# Nanobody substitutions against a nuclear transport factor 2 family protein

Target, a nuclear transport factor 2 family protein from Gammaproteobacteria: MSLEQRIARLEALEAIRQLKHRYLNACDLKQTEDIADCFAEGEVLIDYGPLGVFRERDSFVALYRELACHARVIDLHHGANPEIELLSEDEAQGRWALWYFNLDGETGATRQLGGFYQDRYRRVGGQWKIVATCFAAHSEVTRS

Starting binder, a nanobody (VHH): EVQLVESGGGLVQAGGSLRLSCVASGINIKGRAMAWYRQPPGNERDWVATIAGKLIFYADSVKGRFTVSRDNAKNTLYLQMNSLEPEDTATYYCWDYQDRIWGQGTLVTVSS

Modelled complex:
């Protein structure tokens, strides 16, 4: 493996980490156009359990806007411990732990969710995009 | 207190139709994000459909056969189920995303 190939692999891994962080930050900051831009156009898989299953990005983003884009919904998603595997120059997969915190701005109630994302990524036009993301919850605690 | 009460389940022959109702109290359902789920016997709870504002989404297995609607005056969410198949046999639940409240469920049995 050439030095150039080794550097390209490291750059891809970092780009994928930044992609996932950008997605989670956009969700927390309610930047719905930025959320959409993290996903590929066309067919994707978004499987979020109780939230539902979506096969294209705009349907998910529209629902996200209705559910989360209110001052009452105060979210923080911490994705951590990524295990990212490059499958080719243009395809990758990753597993991320999630710690999620929610504060209800009207009642003061809090909710924490722990779980894992299983993601797939594809490089399109020089940019990495999410083509599949599946979340499985492991724990949940609600405090009022 | 927030309550969701499902009704309208029963026994129906394959190819038949049923309409399920979910009457809400303690909340106003207008515009609210709500869903239908189902739990087949011996299986996990599966998502069926979500309604939020003007948006409605369906699981692939029910698209074209099931329709979600709501009657704001009656504070009631509906699931119209057409062309029922034996695989649709399940207990059906209404879900409220904001308060994370389930109803108690209504059993639908589809005979062949």
């Amino acid at each position: 493996m050439s030095l150039e190939q080794r550097i390209a692999r490291l750059e891809a891994l970092e780009a994928i980490r930044q992609l996932k962080h950008r997605y989670l930050n956009a969700c927390d900051l309610k930047q719905t156009e930025d959320i959409a831009d993290c996903f590929a156009e066309g067919e994707v898989l978004i499987d979020y359990g109780p939230l539902g299953v979506f096969r294209e990005r705009d349907s998910f983003v529209a629902l996200y806007r209705e559910l989360a884009c209110h001052a009452r919904v105060i979210d923080l998603h911490h994705g951590a411990n990524p295990e990212i595997e490059l499958l080719s120059e243009d395809e990758a997969q990753g597993r991320w732990a999630l710690w999620y915190f929610n504060l209800d701005g009207e009642t003061g109630a809090t909710r924490q969710l722990g779980g894992f994302y299983q993601d797939r990524y594809r490089r399109v036009g020089g940019q990495w995009k999410i083509v599949a993301t599946c979340f499985a919850a492991h724990s949940e605690v609600t405090r009022s | 207190e927030v309550q969701l009460v499902e009704s309208g389940g029963g026994l129906v022959q394959a190819g038949g139709s049923l309409r399920l109702s979910c009457v809400a109290s303690g909340i106003n359902i207008k515009g609210r994000a709500m869903a239908w789920y189902r739990q087949p016997p011996g299986n996990e709870r599966d998502w069926v459909a979500t309604i939020a504002g003007k948006l409605i989404f369906y699981a692939d297995s029910v698209k074209g056969r099931f329709t979600v609607s709501r009657d704001n005056a009656k504070n009631t969410l509906y699931l119209q189920m057409n062309s029922l198949e034996p695989e649709d046999t399940a207990t059906y639940y209404c879900w409220d995303y904001q308060d994370r409240i389930w109803g108690q469920g209504t059993l639908v049995t589809v005979s062949s």

The target site includes a strand region running from Gly49 to Phe54, a helical face from Ser59 to Ala68, and nearby loops and strands carrying His70, Arg72, Glu106 and Arg111. Numbering is sequential along each chain, with no antibody scheme applied.

All structures and effects on binding here come from computation, not experiment. Each step is compared with the reference, the best design up to that point. The first reference is the starting binder, which has no reliably modelled position on the target.

## Step 1: Ala33→Gly/Gly53→Tyr

With Ala33→Gly/Gly53→Tyr in place, the binder is predicted to underperform the reference. The pair removes a methyl group from CDR1 and adds a large ring to CDR2. Neither design docks reliably, so contacts cannot explain the loss.

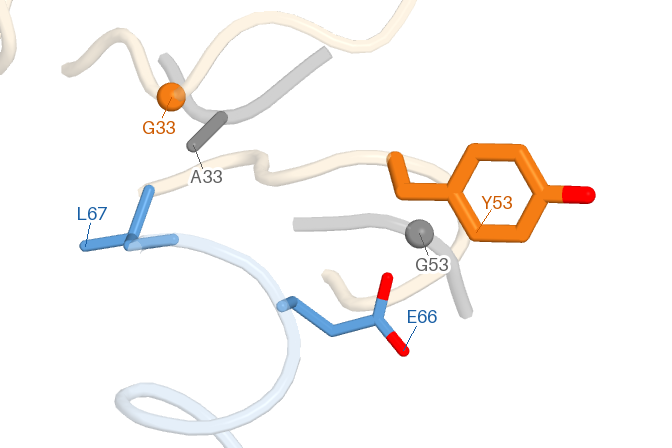
Ala33→Gly/Gly53→Tyr with target Glu66 and Leu67, showing old side chains in gray, new ones in orange and target residues in blue. The close-ups each come from a single predicted structure, whose polar contacts are dashed; only those that persist from model to model count as bonds in the text.

## Step 2: Leu55→Thr/Arg100→Gly

Predicted affinity following Leu55→Thr/Arg100→Gly turns out lower. A hydrophobic CDR2 side chain becomes smaller and more polar, while CDR3 loses a long, charged one. The binder's placement stays uncertain, and the two effects cannot be separated.

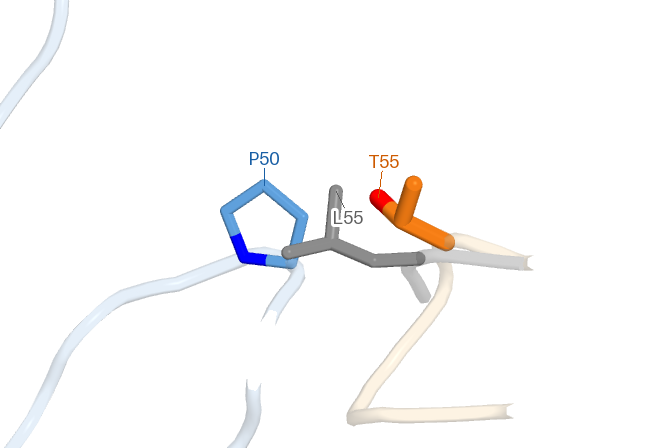
Leu55→Thr with target Pro50, the old binder laid onto the new pose.

## Step 3: Tyr97→Leu

The Tyr97→Leu variant is expected to be less able to bind the target. Although there are no dependable contacts to compare, this single change suggests that an aliphatic side chain is a poor replacement for the CDR3 tyrosine.

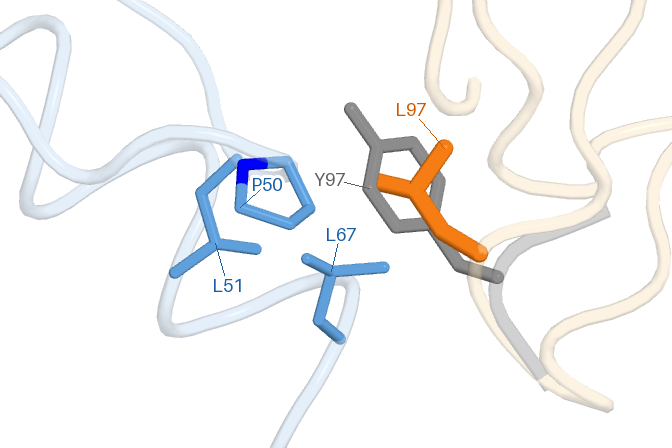
Tyr97→Leu with target Pro50, Leu51 and Leu67.

## Step 4: Tyr97→Trp/Arg100→His

In the model, Tyr97→Trp/Arg100→His renders the binder about as sticky toward the target as the reference. Contacts can now be read: binder Trp97 rests against target Leu51 and Leu67, a suitably hydrophobic setting for an indole ring. Binder His100 lies against target Arg111 and hydrogen-bonds to it. These contacts bring no clear gain, so the starting binder remains the reference.

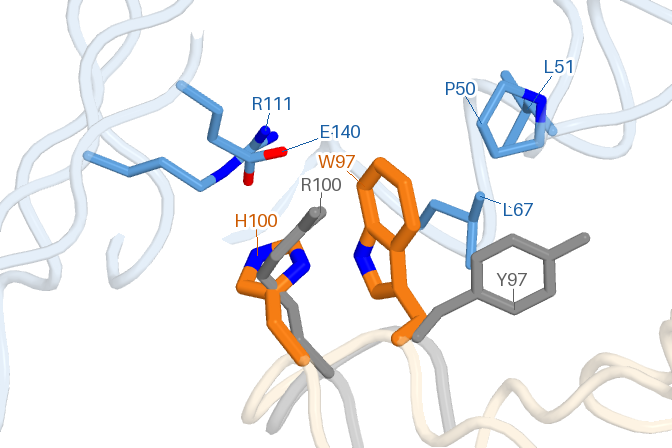
Tyr97→Trp/Arg100→His with target Pro50, Leu51, Leu67, Arg111 and Glu140.

## Step 5: Asn28→His/Gln98→Met

Where Asn28→His/Gln98→Met is made, the binder's predicted affinity climbs. In place of the reference's uncertain pose, binder Met98 in CDR3 now nestles against target His70 and Arg72, while His28 in CDR1 makes no consistent contact.

Methionine is flexible and nonpolar, which suits the face of a histidine ring and the hydrocarbon stem of an arginine. That makes it a plausible contributor, though neither substitution is tested alone. Both are carried forward in the new reference.

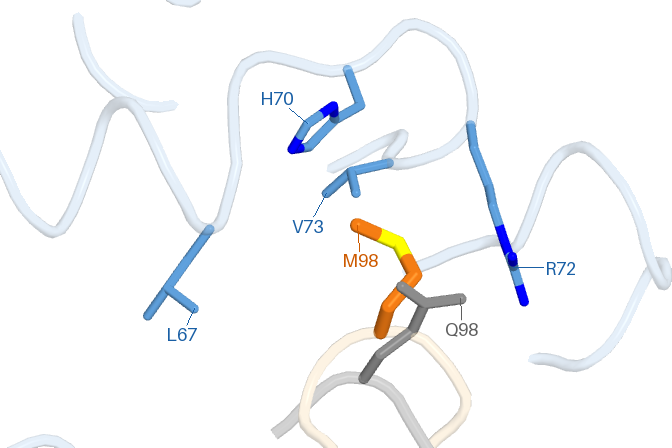
Gln98→Met with target Leu67, His70, Arg72 and Val73.

## Step 6: Gly53→Tyr/Arg100→Asp

Against the target, the Gly53→Tyr/Arg100→Asp variant is predicted to perform far worse than the reference. Binder Gly53 only grazes target Glu66 in the reference, and binder Arg100 lies against target Arg111 despite their shared positive charge. Aspartate might seem a natural partner for that arginine, yet the variant loses its defined pose. Crowding by tyrosine or the loss of arginine's long side chain could be responsible.

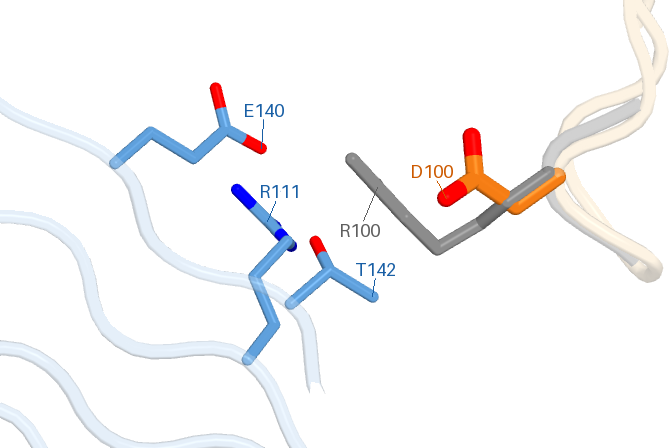
Arg100→Asp with target Arg111, Glu140 and Thr142, the variant laid onto the earlier design's pose.

## Step 7: Leu55→Met/Phe57→Gln

With Leu55→Met/Phe57→Gln in place, the binder is predicted to fall far short of the reference. The original CDR2 residues cover a largely hydrophobic patch: Leu55 touches target Ala62 and Leu63, and Phe57 touches target Phe54, Ser59 and Leu63. The variant has no settled placement. Trading a ring for a polar amide is the more drastic change, but methionine may also contribute.

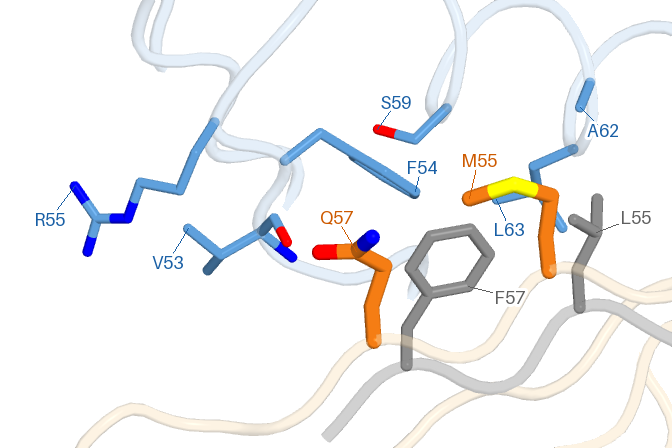
Leu55→Met/Phe57→Gln with target Phe54, Ser59, Ala62 and Leu63.

## Step 8: Phe57→Gln/Arg100→Ser

Computed affinity following Phe57→Gln/Arg100→Ser turns out much lower. The binder gives up both the ring that meets target Phe54 and Leu63 and the long side chain beside target Arg111, and no longer docks reliably. Glutamine is probably a poor match for the hydrophobic patch, although it again arrives with a second change.

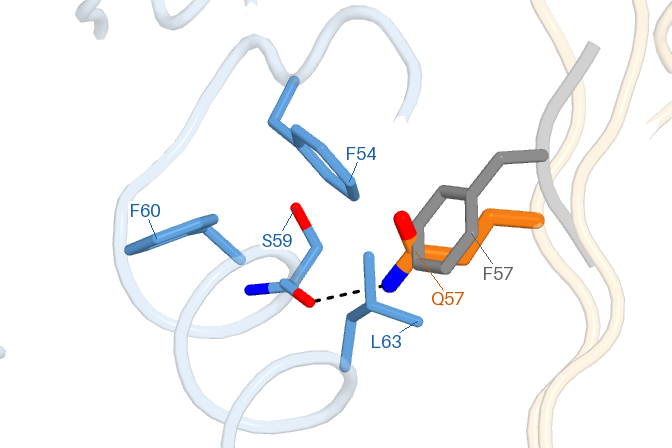
Phe57→Gln with target Phe54, Ser59, Phe60 and Leu63.

## Step 9: Arg100→Tyr

The Arg100→Tyr variant is expected to be far less able to bind the target. Tyrosine removes the like-charge pairing with target Arg111 and could in principle stack against it, but the pose becomes uncertain. This isolated change shows that binder Arg100 matters to the prediction. Arginines can stack with each other, so that packing may outweigh the repulsion.

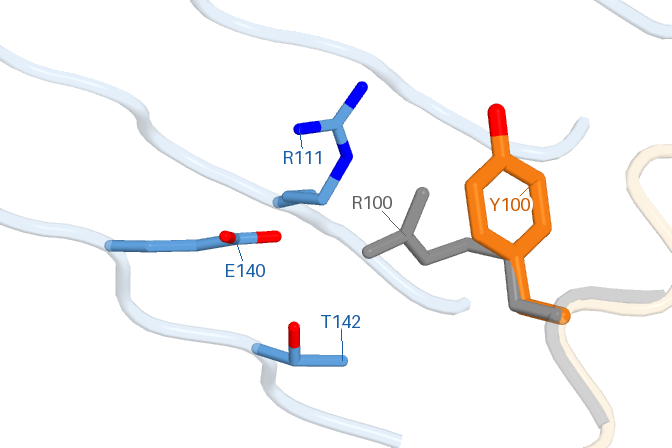
Arg100→Tyr with target Arg111, Glu140 and Thr142, the variant laid onto the earlier design's pose.

## Step 10: Ala33→Ser/Tyr97→Thr

In the model, Ala33→Ser/Tyr97→Thr renders the binder much less sticky toward the target. In the reference, binder Ala33 just brushes target Leu67, while Tyr97 leans on that leucine and hydrogen-bonds to the backbone of target Pro50. The variant lacks a dependable pose. Threonine is probably too short to span those contacts, and serine adds polarity beside a hydrophobic residue.

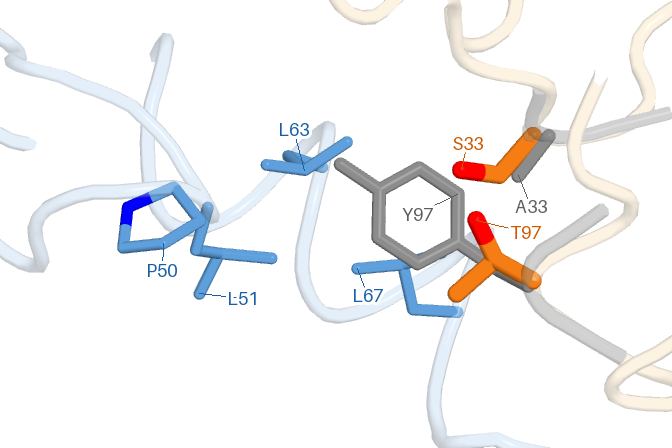
Ala33→Ser/Tyr97→Thr with target Pro50, Leu51, Leu63 and Leu67.

## Step 11: Leu55→Ile

Where Leu55→Ile is made, the binder's predicted affinity slips. Leucine sits against target Ala62 and Leu63, whereas the isoleucine variant cannot be placed with confidence. The two residues share size and hydrophobic character, so shape probably matters: isoleucine branches closer to the backbone and may fit the helix surface less well.

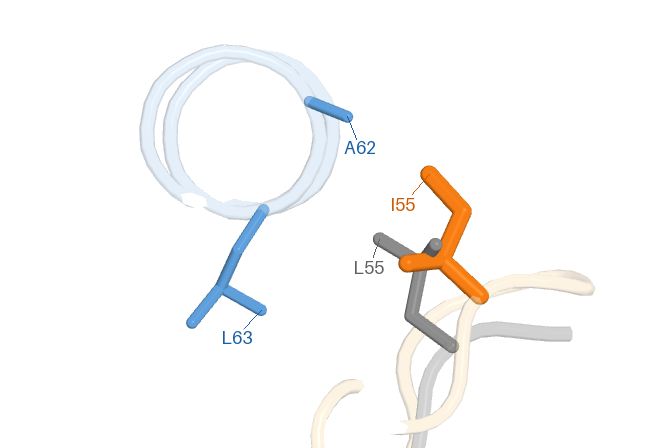
Leu55→Ile with target Ala62 and Leu63.

## Step 12: Tyr97→Phe/Arg100→Tyr

Against the target, the Tyr97→Phe/Arg100→Tyr variant is predicted to perform worse than the reference, and its docking is uncertain. Phenylalanine keeps a ring for target Leu67 but has no hydroxyl to offer the target Pro50 backbone. Arg100→Tyr alone causes a larger drop, so this result gives no evidence that phenylalanine itself is harmful.

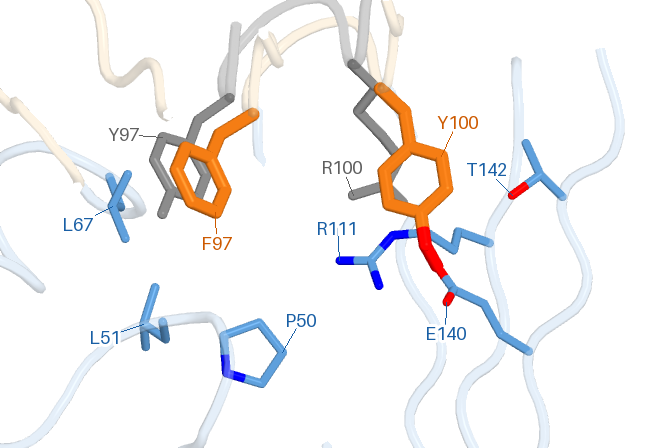
Tyr97→Phe/Arg100→Tyr with target Pro50, Leu51, Leu67, Arg111 and Glu140.

## Step 13: Leu55→Asp/Asp99→Ala

With Leu55→Asp/Asp99→Ala in place, the binder is predicted to underperform the reference by a wide margin. The pair puts a charge where leucine meets nonpolar target Ala62 and Leu63, and removes the CDR3 carboxylate that forms a salt bridge with target Arg72. Either could account for the loss of a defined pose.

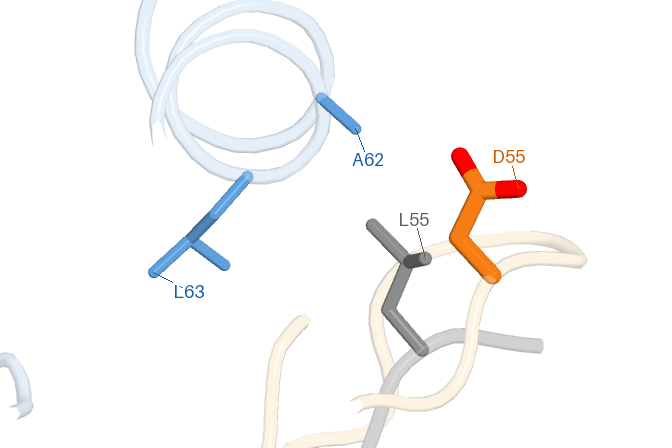
Leu55→Asp with target Ala62 and Leu63.

## Step 14: Phe57→Ile/Arg100→Phe

Modelled affinity following Phe57→Ile/Arg100→Phe turns out much lower, with no reliable placement. Isoleucine is hydrophobic but lacks the flat ring that meets target Phe54, Ser59 and Leu63. Phenylalanine beside target Arg111 resembles the unfavorable tyrosine of step 9, so the loss cannot be assigned to binder position 57 alone.

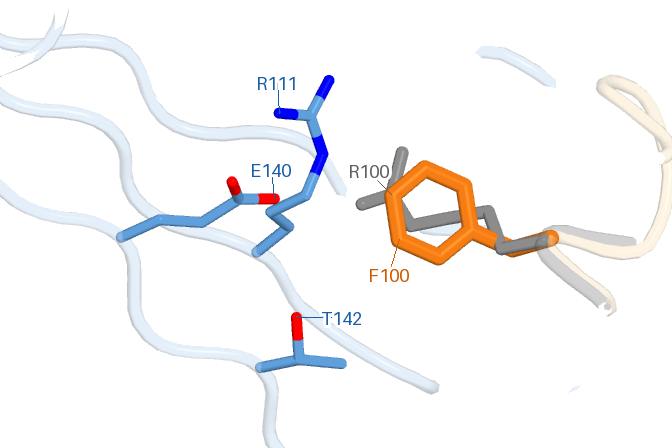
Arg100→Phe with target Arg111, Glu140 and Thr142, the variant laid onto the earlier design's pose.

## Step 15: Ala33→Gly

The Ala33→Gly variant is expected to be far better able to bind the target. Like alanine, glycine makes only glancing contact with target Leu67, but binder Met98 now also reaches target Val73. Removing the methyl group may let the loops settle more closely, although the contacts explain little of so large a gain.

The same substitution is part of the losing pair in step 1, which points to Gly53→Tyr or the different background as the problem there. This variant becomes the reference.

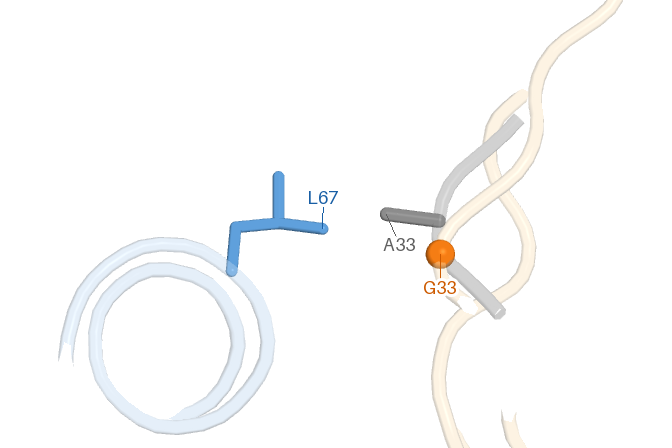
Ala33→Gly with target Leu67.

## Step 16: Thr50→Phe/Tyr97→Met

In the model, Thr50→Phe/Tyr97→Met renders the binder far less sticky toward the target. In the reference, binder Thr50 in CDR2 touches target Leu63 and binder Tyr97 touches target Leu67. Both replacements are hydrophobic, yet the pose becomes unreliable. Phenylalanine may be too bulky for threonine's space, and methionine lacks tyrosine's broad, rigid face.

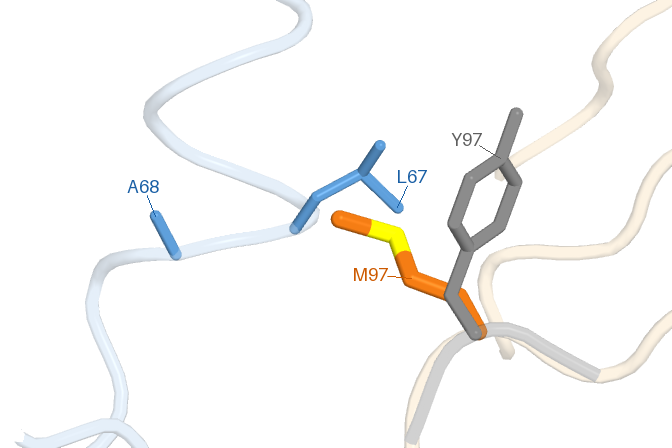
Tyr97→Met with target Leu67 and Ala68, the variant laid onto the earlier design's pose.

## Step 17: Ile29→Phe/Arg32→Asn

Where Ile29→Phe/Arg32→Asn is made, the binder's predicted affinity rises. In CDR1, Arg32 sits near the like charge of target Arg72, whereas neutral Asn32 hydrogen-bonds to the backbone of target Leu67. Binder position 29 makes no lasting target contact with either side chain.

Nearby, binder His28 gains a backbone hydrogen bond to target Arg72, along with packing and a hydrogen bond to target Glu106. Binder Trp47 loses contact with target Pro50, and binder Arg100 loses a salt bridge with target Glu140. Relief of repulsion may let CDR1 engage, but Phe29 could also help shape the loop. Both substitutions are kept.

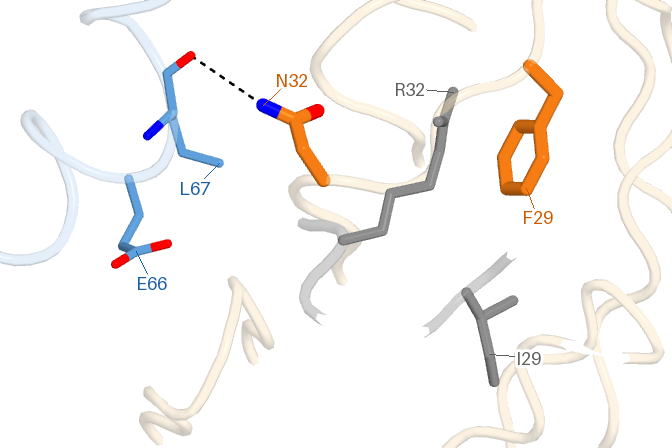
Ile29→Phe/Arg32→Asn with target Glu66 and Leu67.

## The resulting design

The best design overall carries Asn28→His/Ile29→Phe/Arg32→Asn/Ala33→Gly/Gln98→Met. It has a confidently modelled interface and is predicted to bind far better than the starting binder.

Final sequence: EVQLVESGGGLVQAGGSLRLSCVASGIHFKGNGMAWYRQPPGNERDWVATIAGKLIFYADSVKGRFTVSRDNAKNTLYLQMNSLEPEDTATYYCWDYMDRIWGQGTLVTVSS

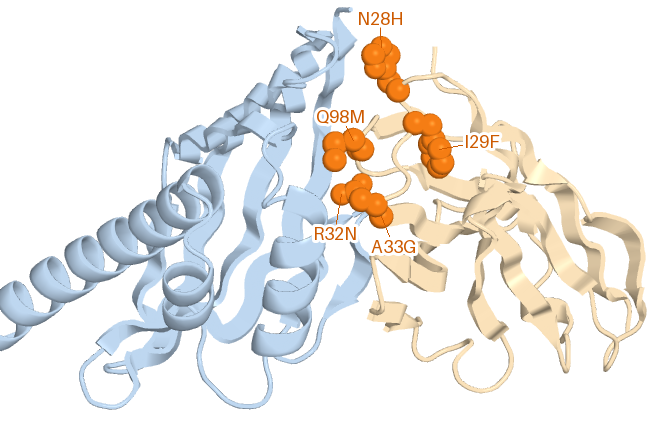
The whole final complex, with the target in pale blue, the binder in pale orange and side chains that differ from the start as orange spheres.

## What this target wants from a binder

The predictions favor well-fitted hydrophobic side chains over the target's helix and neighboring strand. Binder Leu55 covers target Ala62, Phe57 meets target Phe54 and Leu63, and Tyr97 lies against target Leu51, Leu67 and Ala68. Leucine at 55 and aromatic rings at 57 and 97 are the best-supported choices. Binder Tyr37, Trp47, Thr50 and Trp95 line the target stretch from Gly49 to Val53, and binder Asp60 pairs with target Arg55, though none of these is tested alone.

Around target Arg72, the models favor nonpolar Met98, acidic Asp99 and neutral Asn32 on the binder, with His28 and Lys30 engaging target Glu106. Glycine at binder position 33 gives the clearest single predicted gain.

The predictions argue against bulk at binder positions 50 and 53, charge or branching near the backbone at 55, and nonaromatic residues at 57 and 97, though much of that evidence comes from paired substitutions. They also favor keeping binder Arg100 despite its closeness to target Arg111: the only replacement that comes without a predicted loss is histidine, paired with Trp97 in the starting binder.